# Side-chain substitutions in a minibinder against an ABM domain-containing protein

The starting design was a helical minibinder of 65 residues, set against an ABM domain-containing protein from the fungal group leotiomyceta. All structures and effects on binding described here were predicted by computer, not measured at the bench.

Target sequence: MVYTIVVHLYAKDDPTAISKLQFKLTEASQVYSRDRETVGWHVMQDISDPRKFTIVERYERESSQKYHLENPYWKTFDPFVMPLLEKPMDLMRFEELDPTLGSHVAEESSADPSVGQMYAGAT

Starting design: PKYSAAEMVRLFREARENPPSEAKLIELAKAYWEMVEEGADFDLSLSEAEDMRFFFAQQLAKFQQ

The predicted pose of the binder on its target:
Amino acid sequence: MVYTIVVHLYAKDDPTAISKLQFKLTEASQVYSRDRETVGWHVMQDISDPRKFTIVERYERESSQKYHLENPYWKTFDPFVMPLLEKPMDLMRFEELDPTLGSHVAEESSADPSVGQMYAGAT
Amino acid sequence: PKYSAAEMVRLFREARENPPSEAKLIELAKAYWEMVEEGADFDLSLSEAEDMRFFFAQQLAKFQQ
């Protein structure tokens, strides 16, 4: 199952700290996204509070995080980011529930054509 | 190396629960980074290895930058 880590960061109340964090997180996303068995390494900033940032890290499995932790980039990333934060990072770890592992919901019987139509013009 | 891998893990766990002096935290954090550069294996779960790395990075960042 995909192993997911969510990290919340809160920047110091300082426009320079916010700008540096934007830059470094964007760089980290580019670097870490290429790591072996990494499904994604996404960074985002809250739309209402510019001091709030979130990282969503997705790995093919829990053991896949090994390749992320082995990447020496953290020796640059961690010392750069930590001084920019008001408080320690909040890190949460998940196993992503995979809807394809169980029985199909009754869609295989074509029981509700409205469900199939909801994406006709959305993509 | 100043500490064995097992000693460093014990000191990390103790420091998180009952923080020693500022000078001791800096010493431990520097020793940890040296051990990492030398390829030390701490025999930790991936999550605790990550926690230890972040803990010591915070100590150095507070006192060096």

The binder's third helix made most of the contact, running from target S63 and R93 past L69 to M82 and P83. Its second helix rested against target W74, K75 and P79. Each candidate carried substitutions in the binder and was compared with the template, meaning the best design so far.

1. F54→A shortened a third-helix side chain that had lain against target M82, M89 and L91. Predicted binding was reduced. No reliable pose emerged, probably because a methyl group could not cover this hydrophobic patch.

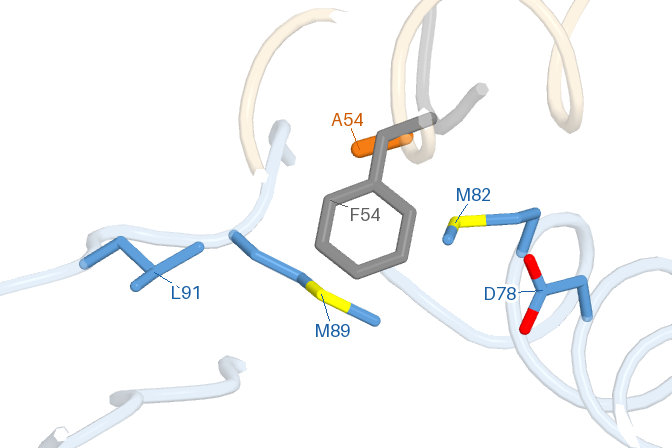
F54→A near target D78, M82, M89 and L91, with the old side chain gray, the new one orange and target residues blue. The close-ups each come from a single predicted structure, whose polar contacts are dashed; the text goes by what most predictions agree on, which may be fewer bonds.

2. Y32→L replaced a second-helix tyrosine that had no consistent contact with the target. The modelled interaction got weaker, and the binder's placement became uncertain. Interface contacts did not explain this, though the ring may have supported the binder's own fold.

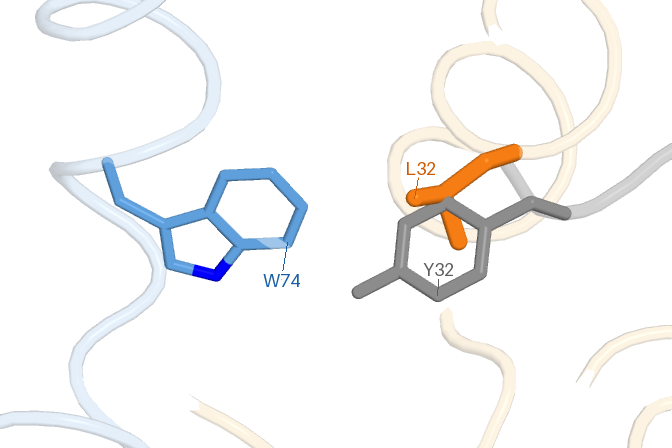
Y32→L with target W74.

3. L46→S exchanged a third-helix leucine nestled among target S63, Q65, K66 and L69. The modelled interface deteriorated and had no dependable geometry. Serine was presumably too small and polar to fill that space.

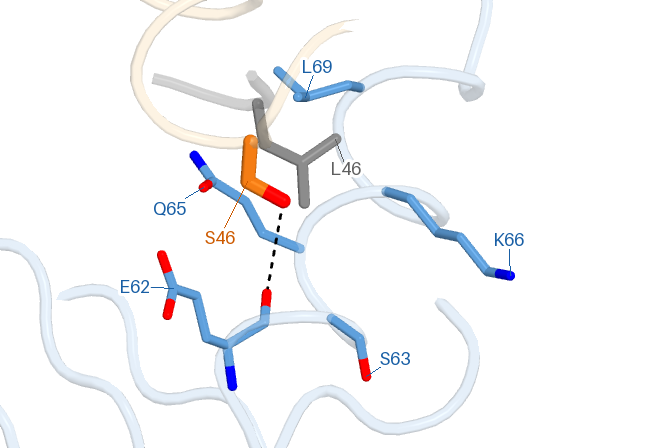
L46→S among target S63, Q65, K66 and L69.

4. W33→L removed a second-helix indole that had leaned on target W74, K75 and P79. Predicted binding fell, with no clear docking position. Leucine may have fitted poorly where the flat ring had been.

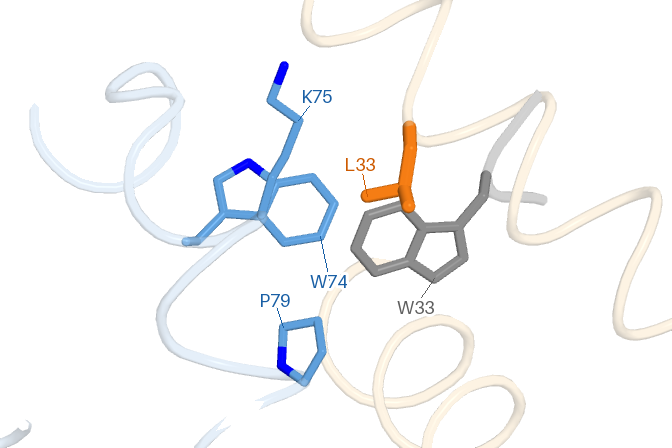
W33→L beside target W74, K75 and P79.

5. S47→W and R53→Y came together in the third helix. The serine's backbone had hydrogen-bonded to target R93, while the arginine had bonded to the backbone of target L69 and touched W74. The modelled interaction weakened and the pose was unresolved. Either crowding by tryptophan or loss of the arginine's bond could have been responsible.

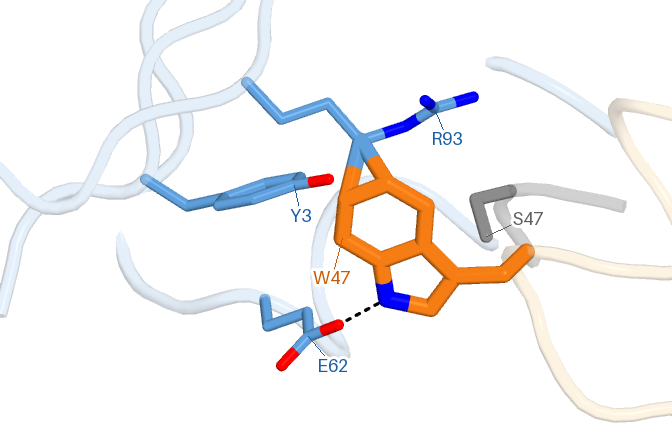
S47→W near target Y3, E62 and R93.

6. S47→N and E50→D altered two neighbours of target R93. The glutamate had formed a salt bridge with it, hydrogen-bonded to target Q65 and touched L69 and L91. Predicted binding was reduced, leaving no trustworthy pose. Aspartate may have been too short for these partners, although its effect was not isolated.

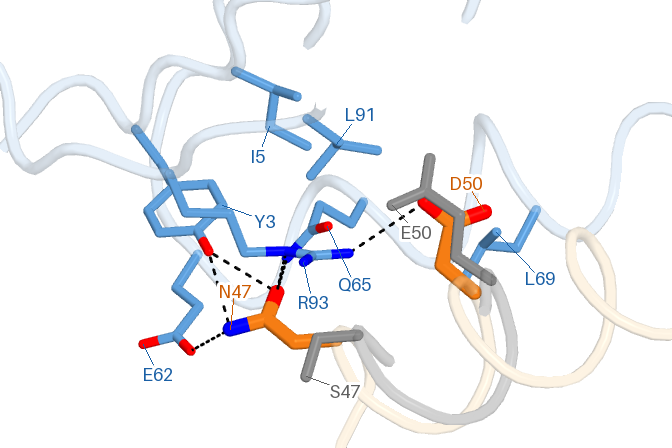
S47→N and E50→D with target Q65, L69, L91 and R93.

7. E37→D shortened a second-helix acid that had lain along target K75 and formed a salt bridge with it. The modelled interaction got much stronger, and this candidate replaced the starting design as the template. Aspartate kept the bridge without the packing. With one methylene fewer, it perhaps held the charge pair in a geometry that let the whole binder settle.

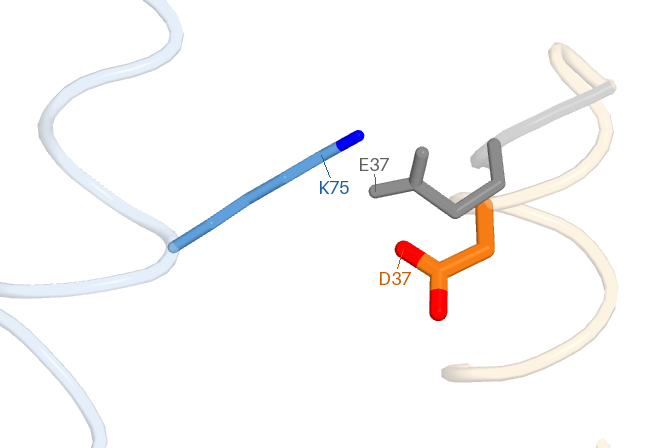
E37→D opposite target K75.

8. D37→E restored the longer partner for target K75, and F54→M replaced the ring then touching target D78, M82, M89 and L91. Predicted binding dropped sharply, and placement was uncertain. Undoing the preceding gain was a likely cause, so methionine could not be judged separately.

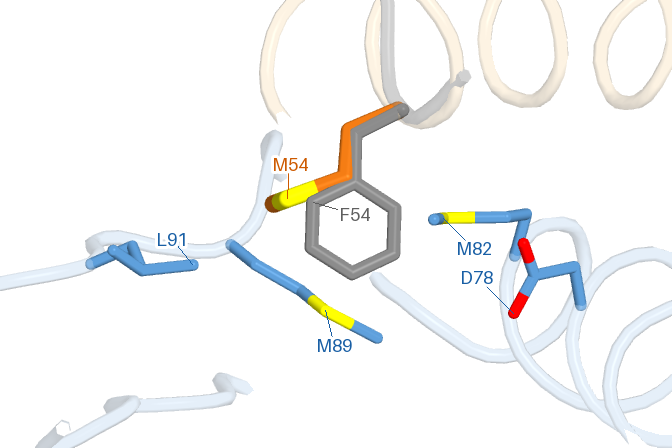
F54→M near target D78, M82, M89 and L91.

9. E50→P removed the carboxylate that had linked target Q65 and R93. The modelled interface deteriorated severely, with no credible pose. Proline could replace neither bond and, lacking an amide hydrogen, probably also disturbed the third helix.

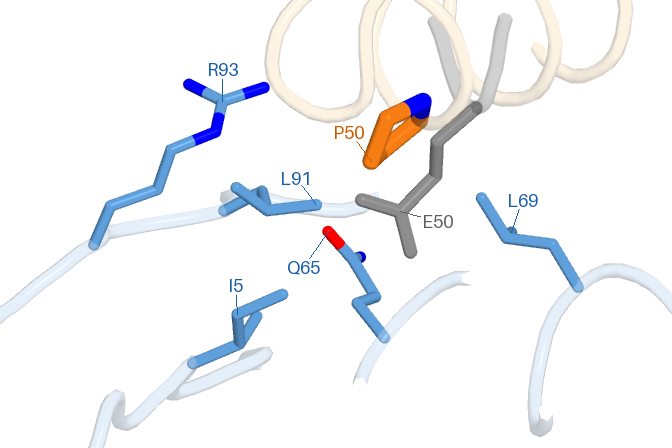
E50→P with target Q65, L69 and R93.

10. E50→N neutralized the same glutamate, while A61→W enlarged a third-helix residue touching target M82 and P83. The modelled interaction became far weaker, and no definite arrangement emerged. The lost salt bridge, the added bulk or both may have been at fault.

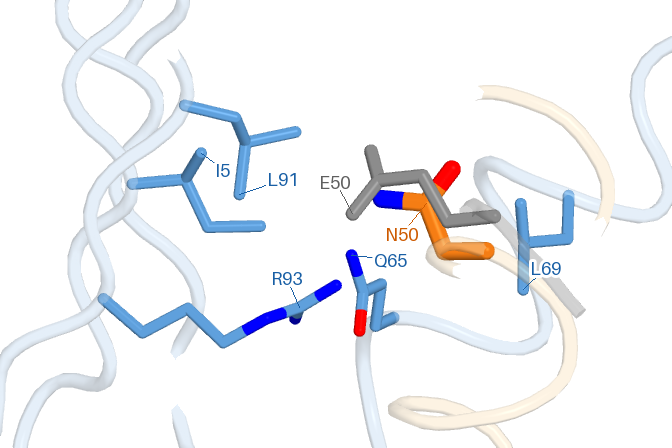
E50→N with target Q65, L69 and R93.

11. E50→V and R53→W put hydrophobic groups where charged ones had bonded to target Q65, R93 and the L69 backbone. Predicted binding was greatly reduced. The binder could not be placed reliably, suggesting that nonpolar bulk was a poor substitute for this polar network.

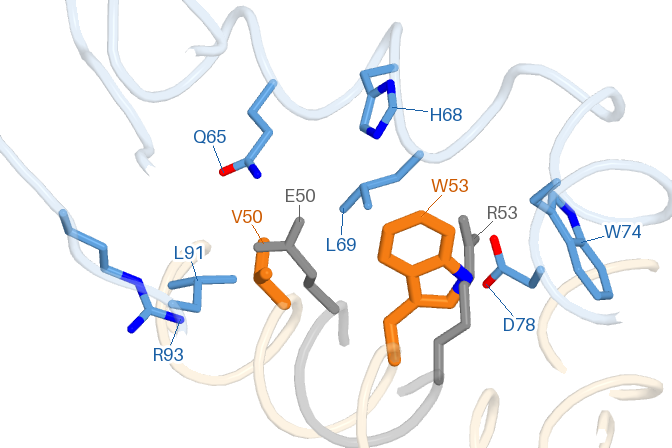
E50→V and R53→W among target Q65, L69, W74 and R93.

12. L46→S and A61→S changed both ends of the third helix's contact surface, beside target L69 and M82 respectively. The modelled interface deteriorated markedly, and its geometry was doubtful. The leucine substitution had been unfavorable alone and probably contributed again, while the share of A61→S remained unknown.

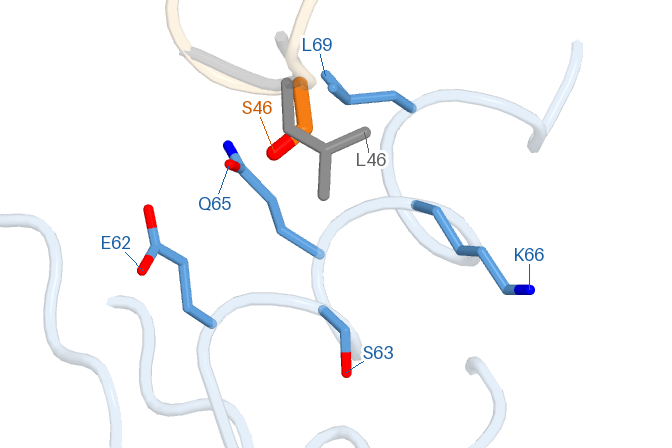
L46→S, laid onto the earlier design's pose, near target S63, Q65, K66 and L69.

13. F54→I put a branched aliphatic group in place of the ring against target D78, M82, M89 and L91. Predicted binding was improved, and I54 joined D37 in the template. Isoleucine touched only target M89, so broader contact was not the explanation. It may have sat more comfortably than phenylalanine while retaining hydrophobic bulk that alanine lacked.

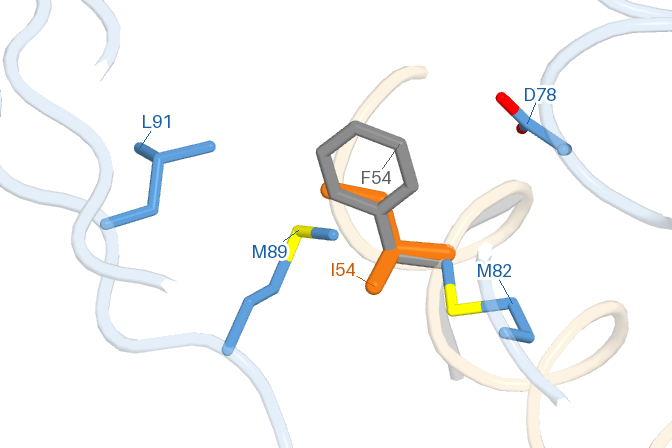
F54→I near target D78, M82, M89 and L91.

14. W33→Q removed the indole from target W74, K75 and P79, and A57→G removed a third-helix methyl group from target M82. The modelled interface improved, and both substitutions entered the template. Glutamine only grazed target W74, and glycine scarcely reached M82. Less bulk may have eased the fit of neighbouring residues, but neither substitution could be credited alone. The earlier loss with W33→L had involved a different template and a nonpolar replacement.

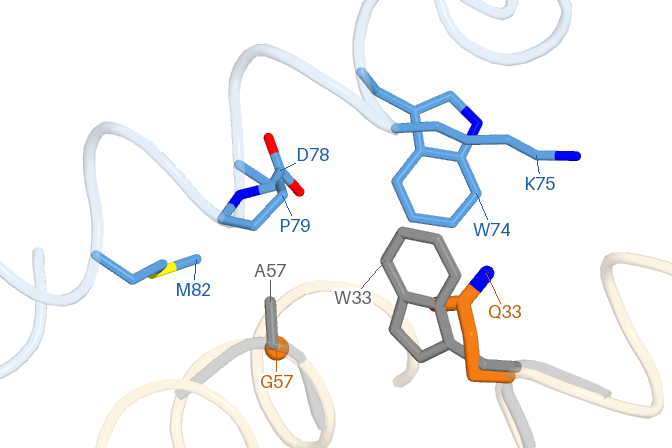
W33→Q and A57→G with target W74, K75, P79 and M82.

15. R53→L replaced the arginine that had engaged target L69 and W74, and Q58→M changed a third-helix residue by then resting on target M82. A large reduction in predicted binding followed, without a dependable pose. Leucine's side chain could not bond to the target backbone, a plausible cause, although binder R53 was never changed alone.

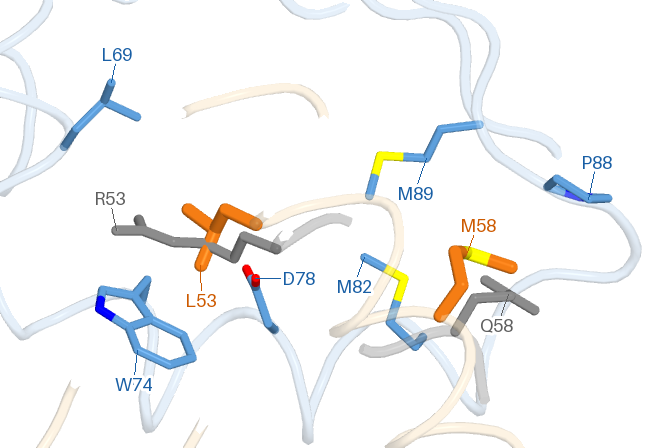
R53→L and Q58→M near target L69, W74, M82 and P88.

16. G57→F and A61→W placed aromatic rings where small residues had faced target M82 and P83. The modelled interaction got much weaker. Phenylalanine reached target D78, P79 and M82, and tryptophan touched M82 and P83 while hydrogen-bonding to the M82 backbone. However, binder R53 lost its packing against target L69, suggesting that the rings gained local contacts by levering the helix out of position.

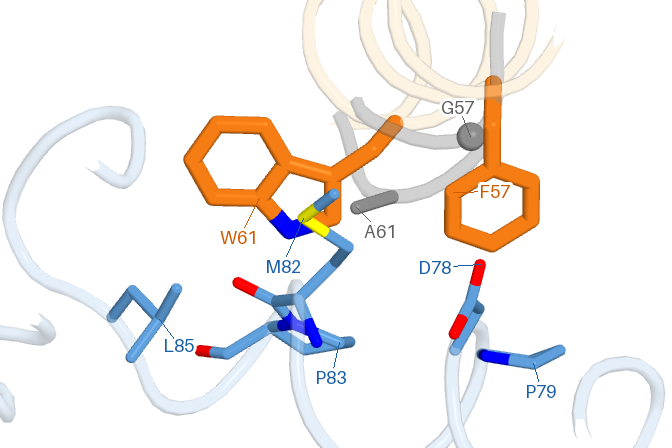
G57→F and A61→W against target D78, P79, M82 and P83.

17. L46→F enlarged the side chain lodged among target S63, Q65, K66 and L69. Predicted binding was reduced. The ring kept these neighbours, but binder E50 lost its hydrogen bond to target Q65, and binder R53 no longer packed against target L69. The extra volume probably displaced the adjoining turns of the helix.

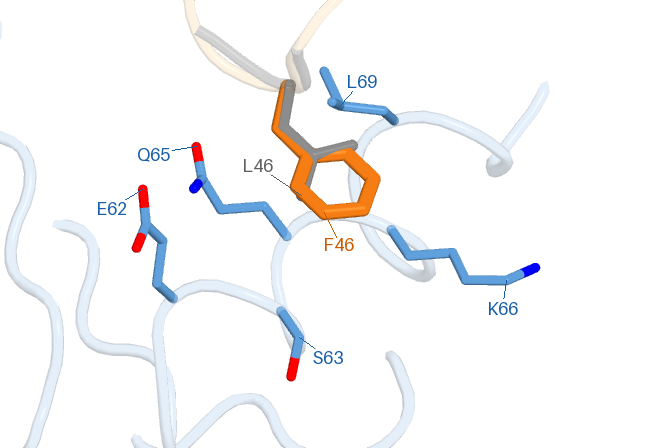
L46→F among target S63, Q65, K66 and L69.

The best design overall was candidate 14, carrying E37→D, F54→I, W33→Q and A57→G. Its interface was modelled with confidence, and its predicted binding was greatly improved over the start.

Final design: PKYSAAEMVRLFREARENPPSEAKLIELAKAYQEMVDEGADFDLSLSEAEDMRIFFGQQLAKFQQ

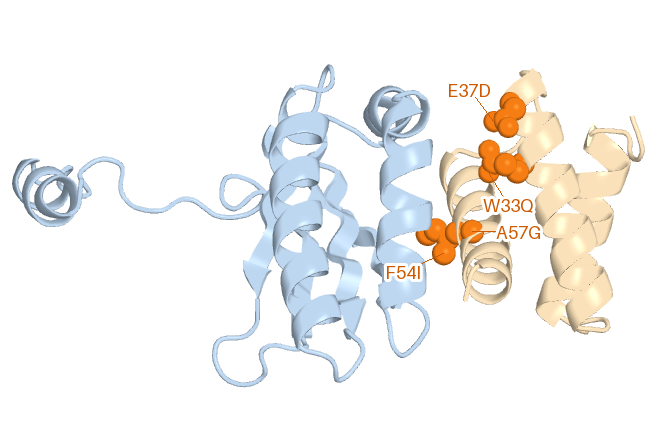
The final complex, with the target pale blue, the binder pale orange and side chains differing from the start as orange spheres.

Against this target, the predictions favored a third helix anchored by leucine at position 46, where both serine and phenylalanine fared worse. They also favored an intact polar network beside it: binder S47, E50 and D51 around target R93, E50 bonded to target Q65, and binder R53 reaching the target L69 backbone. Every candidate that replaced E50 lost ground, even though that glutamate lay near the like charge of target E57. On the second helix, V36 rested on target W74, and aspartate at position 37 was preferred to glutamate as the partner for target K75.

Toward target M82 and M89, the predictions favored modest size: isoleucine at binder position 54, small residues at 57 and 61, and glutamine at 33 in company with G57. The changes to avoid were proline within the third helix, paired aromatic rings facing target M82, alanine at 54, leucine at 32 or 33, and loss of the charged side chains at 50 and 53.